Reshaping a minibinder against interleukin-4

The starting design is a 75-residue minibinder, two helices joined by a loop, which lies against a mostly helical surface of its target, mammalian interleukin-4. Every structure here is predicted, and every verdict on binding comes from scoring the modelled interface, with nothing measured.

Target sequence: MGLPAQLPVTLLCLLAGTAHFIQGRRGDIILPEVIKTLNILTERKTPCTKLMIADALAVPKNTTEREAVCRAATALRQFYLHHKVSWCFKEHGELGDLRLLRGLDRNLCSMAKLSNCPGKEARQTTLEDFLDRLKTAMQEKYSKRQS

Starting binder sequence: SGEEAMKKFMIMLSRLVIKNLKIMIAMYKEDIKILSEGDKKGQEGNKKIKKKKRKKIKADRKLIKMLRKLIKKLS

A model of the two together, with the target as the first chain:
């Protein structure tokens, strides 16, 4: 039984098309990594998530998404560099979570392409509430990219 | 022989396409996972997006099956 004469061409087109799709999707994996980190951190129920952080997500509606992300990263940095916070994570054997917070800071800065955006208002909230609200915002951003 | 070389080439191409399709399926599954972690506002829009991605997964799996049959025929 003979094989279709166009079969090698069809296979080459499929290979090229699938490779092109994969290359287009692998350009930026930072947002999925941010969401993965937030999922891990928000599913934990440790005493350290009750500690207070600057509520950098309570920004005016005219704040750009880029600036809001940068302010969130700055708030996280100020939080985990505080000696009380590092003591809490050490005492509860949660140094892995501290490393996740550092990685989250770096990834948020990379997304914003900015590294230092101090907030103008110093209202505070729990780390738990902050991370939940940040997770919701990042998931909404992801859904917009998918549509 | 030239026939044997062409068969080996088509088997190689088919295996490479299958490898890429598996990667694409994994990407669609990750997309669905992330979209399922969304909340209230996005659920109606996310539902349609997830359905479309599930259809793409089914189509890619069907193509993998067809390519495996082709490899068997060429072997």

The binder's first helix makes most of the contact. Its Met10, Leu13, Val17, Met24 and neighbors cover a hydrophobic strip from target Leu7 to Ile22, while its Asn20 hydrogen bonds to target Thr18 and its Asp31 forms a salt bridge with target Arg25. The loop and the beginning of the second helix face more polar ground around target Asn39, Gln139 and Gln146. Each mutant is built on the current lead, initially this design, and compared with it. All substitutions are in the binder.

What happens with isoleucine in place of Val17 and aspartate in place of Gln43? The modelled interface improves, and this mutant becomes the current lead. On the first helix, Ile17 keeps valine's contacts with target Leu14 and Leu15 and also reaches Leu11. Loop position 43 has no lasting contact before or after, and binder Glu37 loses a backbone hydrogen bond to target Gln139. Fuller hydrophobic packing may help, but the two substitutions cannot be judged separately.

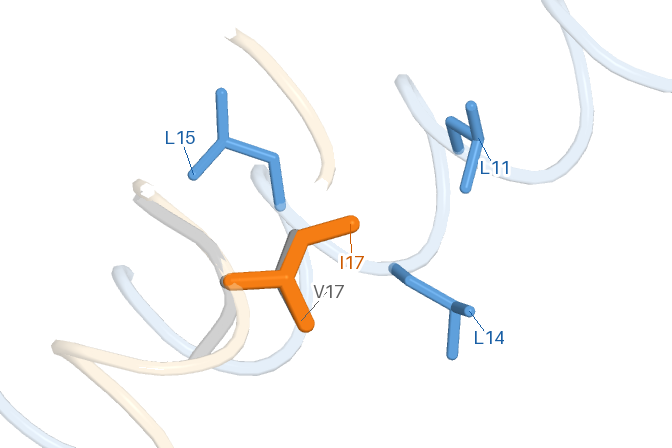
Isoleucine (orange) in place of Val17 (gray), with target Leu11, Leu14 and Leu15 (blue). Each close-up shows one of several predicted models, with close polar atoms joined by dashes; the text follows the consensus of the predictions, so the two can differ.

How does the design fare with valine back in place of Ile17 and asparagine in place of Lys53? It is superior by the score, and both substitutions carry forward. Val17 gives up target Leu11. On the second helix, Lys53 sits near the similarly positive target Arg25, whereas Asn53 removes that pairing, keeps a hydrogen bond to target Gln146 and adds one to Tyr142. The binder shifts, bringing its Asp31 against target Pro32 and Tyr142. Relief of repulsion is a plausible cause, though it is not isolated.

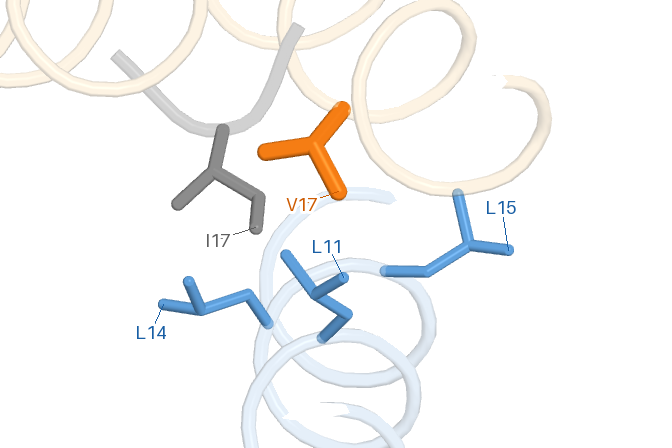
Valine in place of Ile17, with target Leu11, Leu14 and Leu15.

What comes of valine in place of Lys7 and arginine in place of Glu37? The modelled interface deteriorates, so the current lead stands. Position 7, on the first helix, touches target Leu3 either way. In the loop, Glu37 forms a salt bridge with target Lys36, and arginine turns that attraction into a meeting of positive charges, probably the greater cost. Binder Met27 also loses target Ile22.

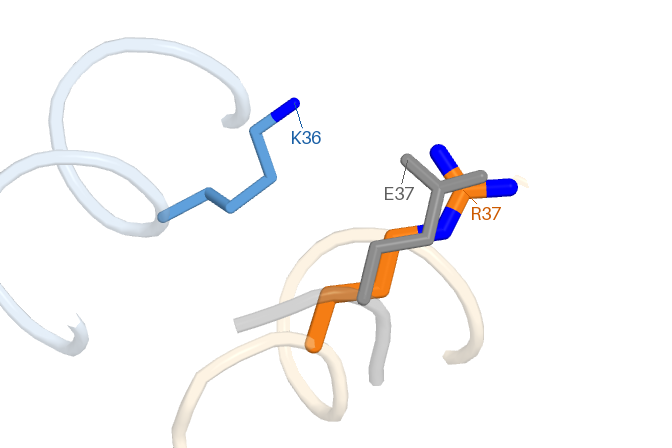
Arginine in place of Glu37, with target Lys36.

And alanine in place of Lys40, on its own? This mutant is far inferior by the score and is dropped. Lys40, in the loop, makes a backbone hydrogen bond to target Glu43, while the alanine version cannot be placed reliably on the target. Alanine has the same backbone groups, so that bond alone does not explain the result; lysine may support the loop's shape or charge.

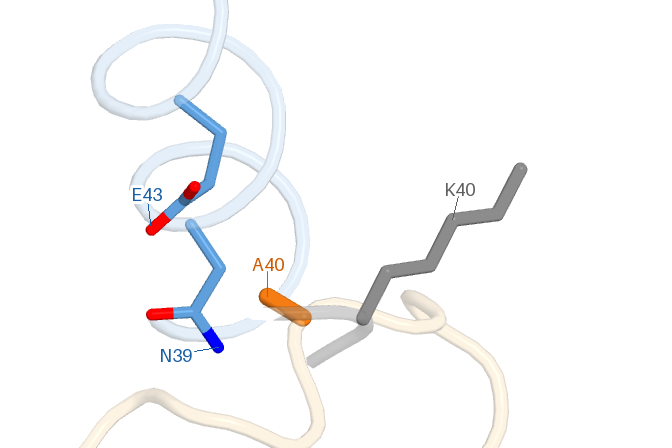
Alanine in place of Lys40, with target Asn39 and Glu43.

What do leucine in place of Met10 and tyrosine in place of Ile23 do on the first helix? They make the design inferior by the score, and neither is kept. Met10 nestles among target Leu3, Leu7, Pro8 and Leu11, but Leu10 meets only target Thr10. Ile23 rests against target Ile22, whereas tyrosine merely grazes Phe21 and Arg25. The binder moves, and its Leu13 leaves target Leu11 and Leu12. The strip seems to need particular shapes as well as hydrophobicity.

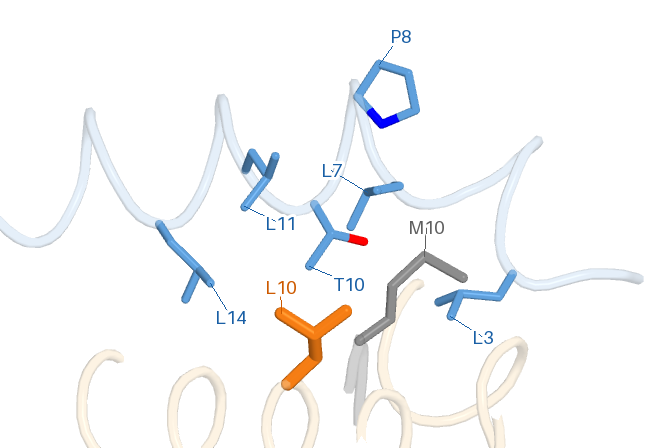
Leucine in place of Met10, with target Leu3, Leu7, Pro8, Thr10, Leu11 and Leu14.

How about leucine in place of Glu3 and tyrosine in place of Met24, on the same helix? The modelled interface deteriorates sharply, leaving the current lead in place. Position 3 trades a faint touch on target Met1 for contact with target Leu3. Met24 spans target Thr18, Phe21 and Ile22, but tyrosine retains only Phe21. Nearby, binder Met27 loses target Ile22 and binder Tyr28 loses target Phe21, suggesting that a rigid ring disturbs a cluster that flexible methionine fits.

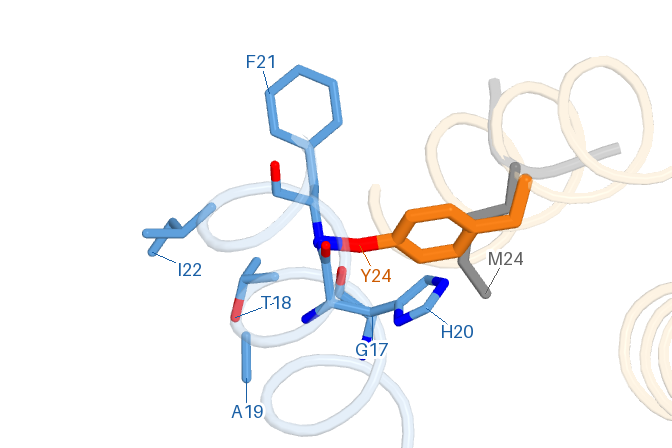
Tyrosine in place of Met24, with target residues Gly17 through Ile22.

What follows from glycine in place of Lys41 and isoleucine in place of Asn46? By the score the result is much inferior, and it is set aside. Lys41 lies against target Glu43 and hydrogen bonds with it, while glycine holds no lasting contact and may loosen the loop. On the second helix, Ile46 touches target Gln139 but cannot reproduce asparagine's hydrogen bond to it. Binder Ile34 also loses target Pro32 and Glu33. Either substitution could be responsible.

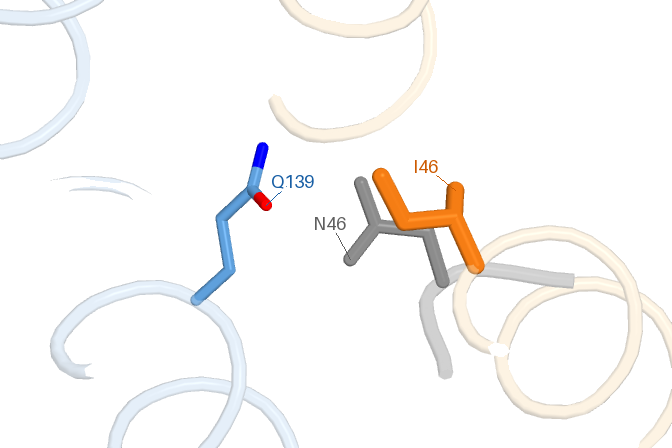
Isoleucine in place of Asn46, with target Gln139 and the earlier binder overlaid on the new pose.

What is the effect of asparagine in place of Gly38 and valine in place of Leu67? The modelled interface deteriorates greatly, and both are discarded. In the loop, Gly38 skims target Lys36, Asn39, Ile40 and Glu43, whereas asparagine hydrogen bonds to target Gln139. On the second helix, position 67 loses a light touch on target Leu11. The binder repositions, and its Asp31 no longer nestles against target Pro32 and Tyr142. The new hydrogen bond may come at the expense of the wider fit.

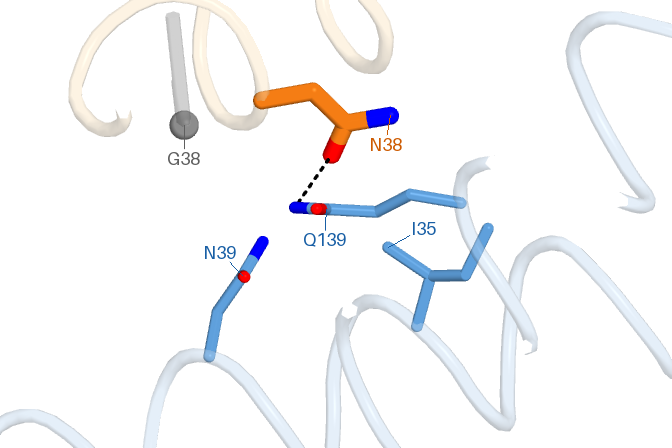
Asparagine in place of Gly38, with target Ile35, Asn39 and Gln139 and the earlier binder overlaid on the new pose.

How does tyrosine in place of Phe9 compare? It is about level by the score, and the current lead is retained. Either ring, projecting from the first helix, only brushes target Leu12, so the added hydroxyl probably has little to gain or disrupt.

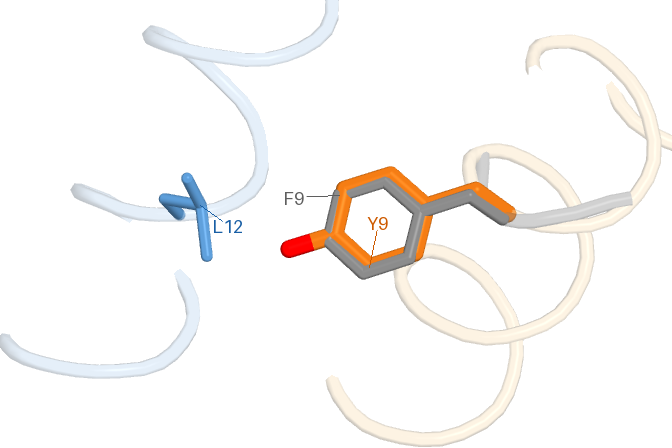
Tyrosine in place of Phe9, with target Leu12.

What about tyrosine in place of Asp39, in the loop? The mutant is inferior by the score and goes no further. Asp39 sits near the likewise negative target Glu43, and tyrosine removes that pairing while only grazing target Asn39. However, binder Lys40 and Lys41 lose their hydrogen bonds with target Glu43. Disturbing the loop's attachment apparently outweighs any relief of repulsion.

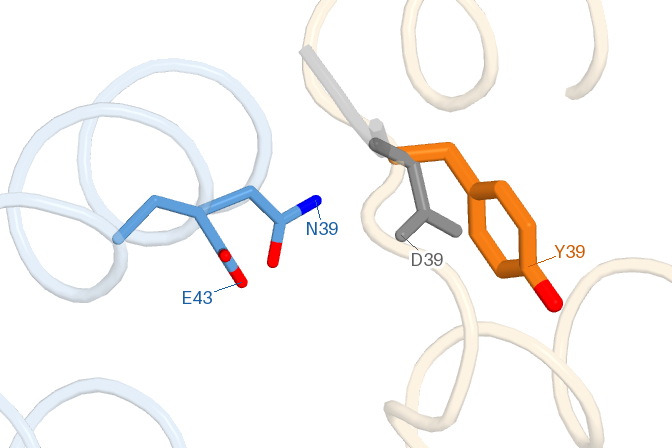
Tyrosine in place of Asp39, with target Asn39 and Glu43.

Where do phenylalanine in place of Ile23 and tyrosine in place of Lys41 take the design? Its modelled interface deteriorates severely, and the current lead stays. Ile23 normally meets target Ile22 and Lys41 bonds with target Glu43, but this mutant's placement is too uncertain for new contacts to be read. Both positions appear in earlier unfavorable pairs, which hints that the original residues matter without showing which matters more.

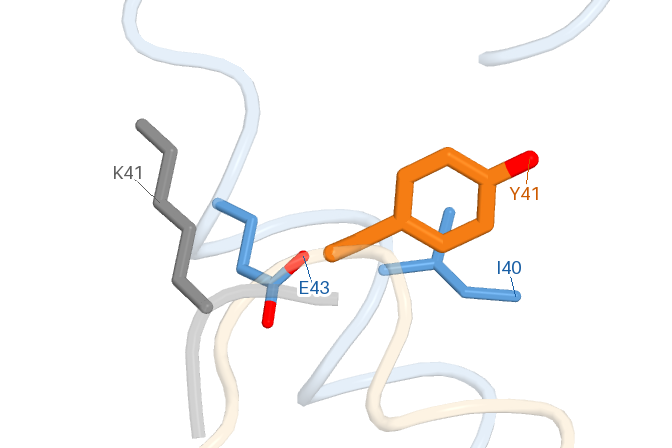
Tyrosine in place of Lys41, with target Ile40 and Glu43 and the mutant overlaid on the earlier pose.

What results from aspartate in place of Ile34 and histidine in place of Asp39? The pair is far inferior by the score and is not adopted. Ile34, late in the first helix, lies against target Pro32, Glu33 and Lys36. In a shifted pose, Asp34 instead hydrogen bonds to the backbone of target Glu65, close to its negative charge. His39 has no stable partner, and binder Met24 and Met27 leave target Ile22. Putting charge on a hydrophobic anchor may unseat the helix, although the loop substitution could contribute.

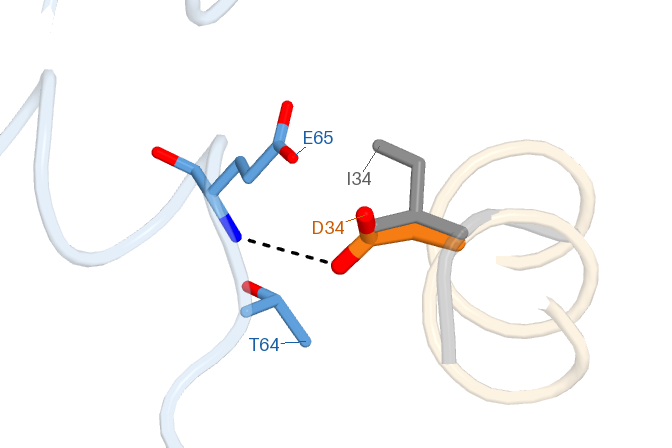
Aspartate in place of Ile34, with target Thr64 and Glu65 and the earlier binder overlaid on the new pose.

And lysine in place of Glu30, on the first helix? Here the modelled interface improves, making this mutant the current lead. Neither side chain keeps in contact with the target. Elsewhere, binder Lys7 loses target Leu3, and binder Lys41 loses its hydrogen bond to the backbone of target Glu43. The contacts do not explain the gain; an indirect effect of charge is possible.

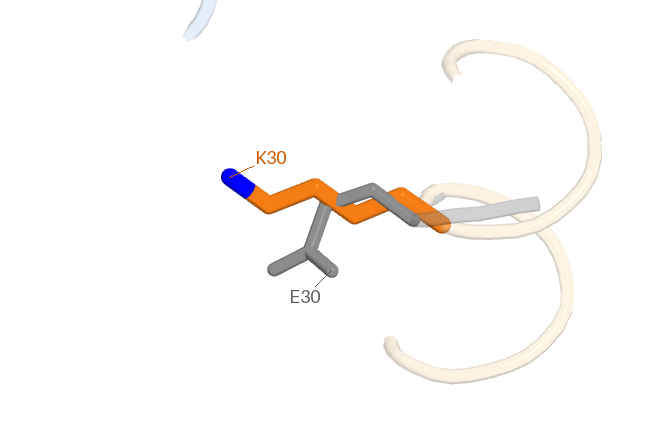
Lysine in place of Glu30, with no target residue near enough to draw.

How does the design respond to methionine in place of Gly38 and glutamate in place of Asp43? Its modelled interface deteriorates steeply, and neither loop substitution survives. In the current lead, Asp43 now forms a salt bridge with target Lys135 and a hydrogen bond with Gln139; glutamate keeps neither, despite its identical charge. Met38 exchanges glycine's light contacts for packing against target Gln139 and Tyr142, and the binder shifts. Extra bulk at 38, extra length at 43, or both may be to blame.

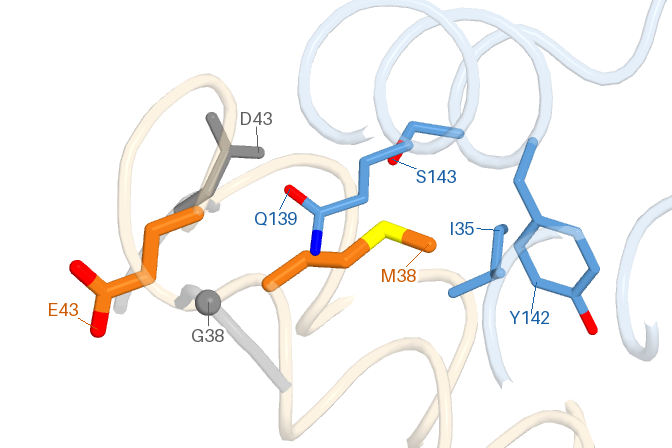
Methionine in place of Gly38 and glutamate in place of Asp43, with target Ile35, Gln139, Tyr142 and Ser143 and the earlier binder overlaid on the new pose.

What does histidine in place of Gly38 do alone? It leaves the design inferior by the score, so glycine stays. Where glycine skims target Asn39, Ile40 and Glu43, histidine settles against Ile40, but binder Lys41 loses its backbone hydrogen bond to target Glu43. Together with the asparagine and methionine mutants, this suggests that the loop depends on glycine's small size or backbone freedom.

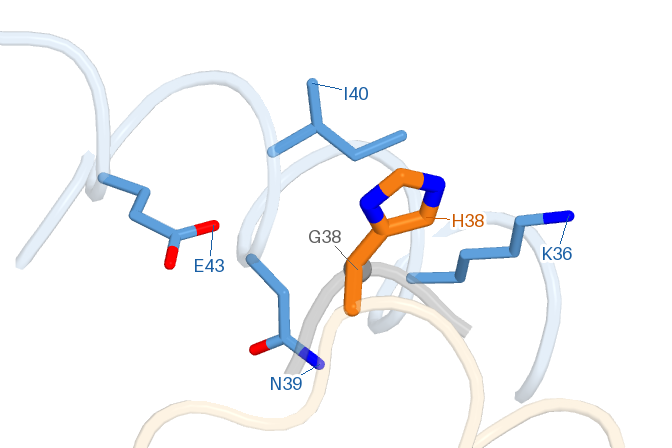
Histidine in place of Gly38, with target Lys36, Asn39, Ile40 and Glu43.

What happens with phenylalanine in place of Met27 and tyrosine in place of Lys56? The modelled interface is essentially unchanged by the score, and the pair is not carried forward. On the first helix, Phe27 keeps methionine's contact with target Arg25 and exchanges Ile22 for Arg26, possibly an even trade. On the second helix, position 56 loses only a glancing contact with target Gln146.

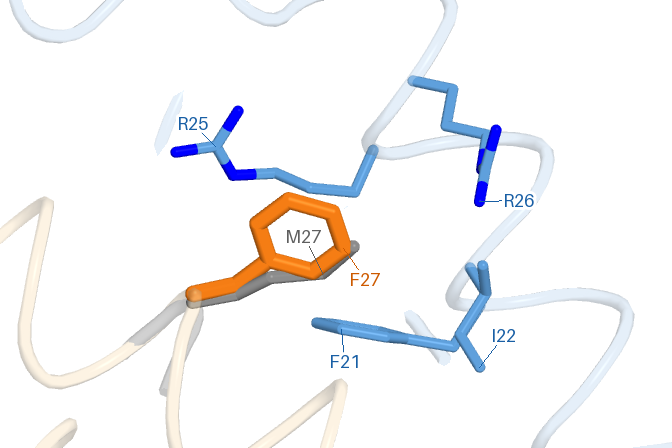
Phenylalanine in place of Met27, with target Phe21, Ile22, Arg25 and Arg26.

The best design overall has lysine in place of Glu30, aspartate in place of Gln43 and asparagine in place of Lys53. It is far superior to the start by the score, and its interface is predicted with confidence.

Final binder sequence: SGEEAMKKFMIMLSRLVIKNLKIMIAMYKKDIKILSEGDKKGDEGNKKIKKKNRKKIKADRKLIKMLRKLIKKLS

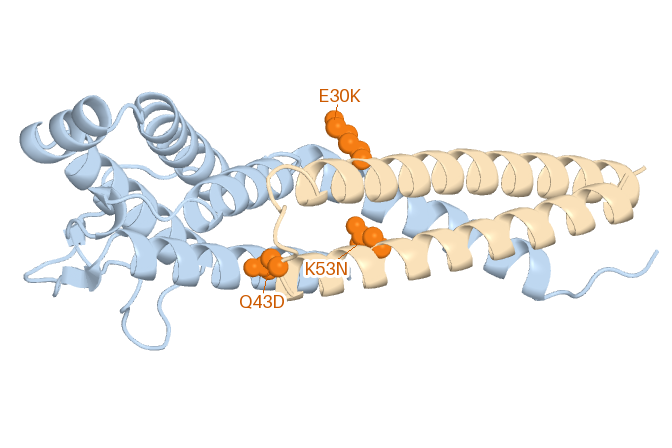
The whole final complex, with the target pale blue, the binder pale orange and the side chains that differ from the start as orange spheres.

Against this target, the predictions favor a helix of well-fitted hydrophobic side chains, notably binder Met10, Leu13, Val17, Ile23, Met24 and Ile34. They favor polar partners alongside: binder Asn20 for target Thr18, acidic residues at binder positions 31, 37 and 43 for target Arg25, Lys36 and Lys135 respectively, and neutral hydrogen bonders at binder positions 46 and 53 for target Gln139 and Tyr142. The binder's loop does best with Gly38 and Asp39 intact and with Lys40 and Lys41 holding target Glu43. Lysine is preferred to glutamate at binder position 30, for reasons the contacts leave open.

The predictions argue against larger residues at binder positions 38 and 39 and against alanine at 40. On the less certain evidence of paired substitutions, they also discourage aromatic rings at 23 and 24, an acid at 34, positive charge at 37 or 53, and replacing Met10, Lys41 or Asn46.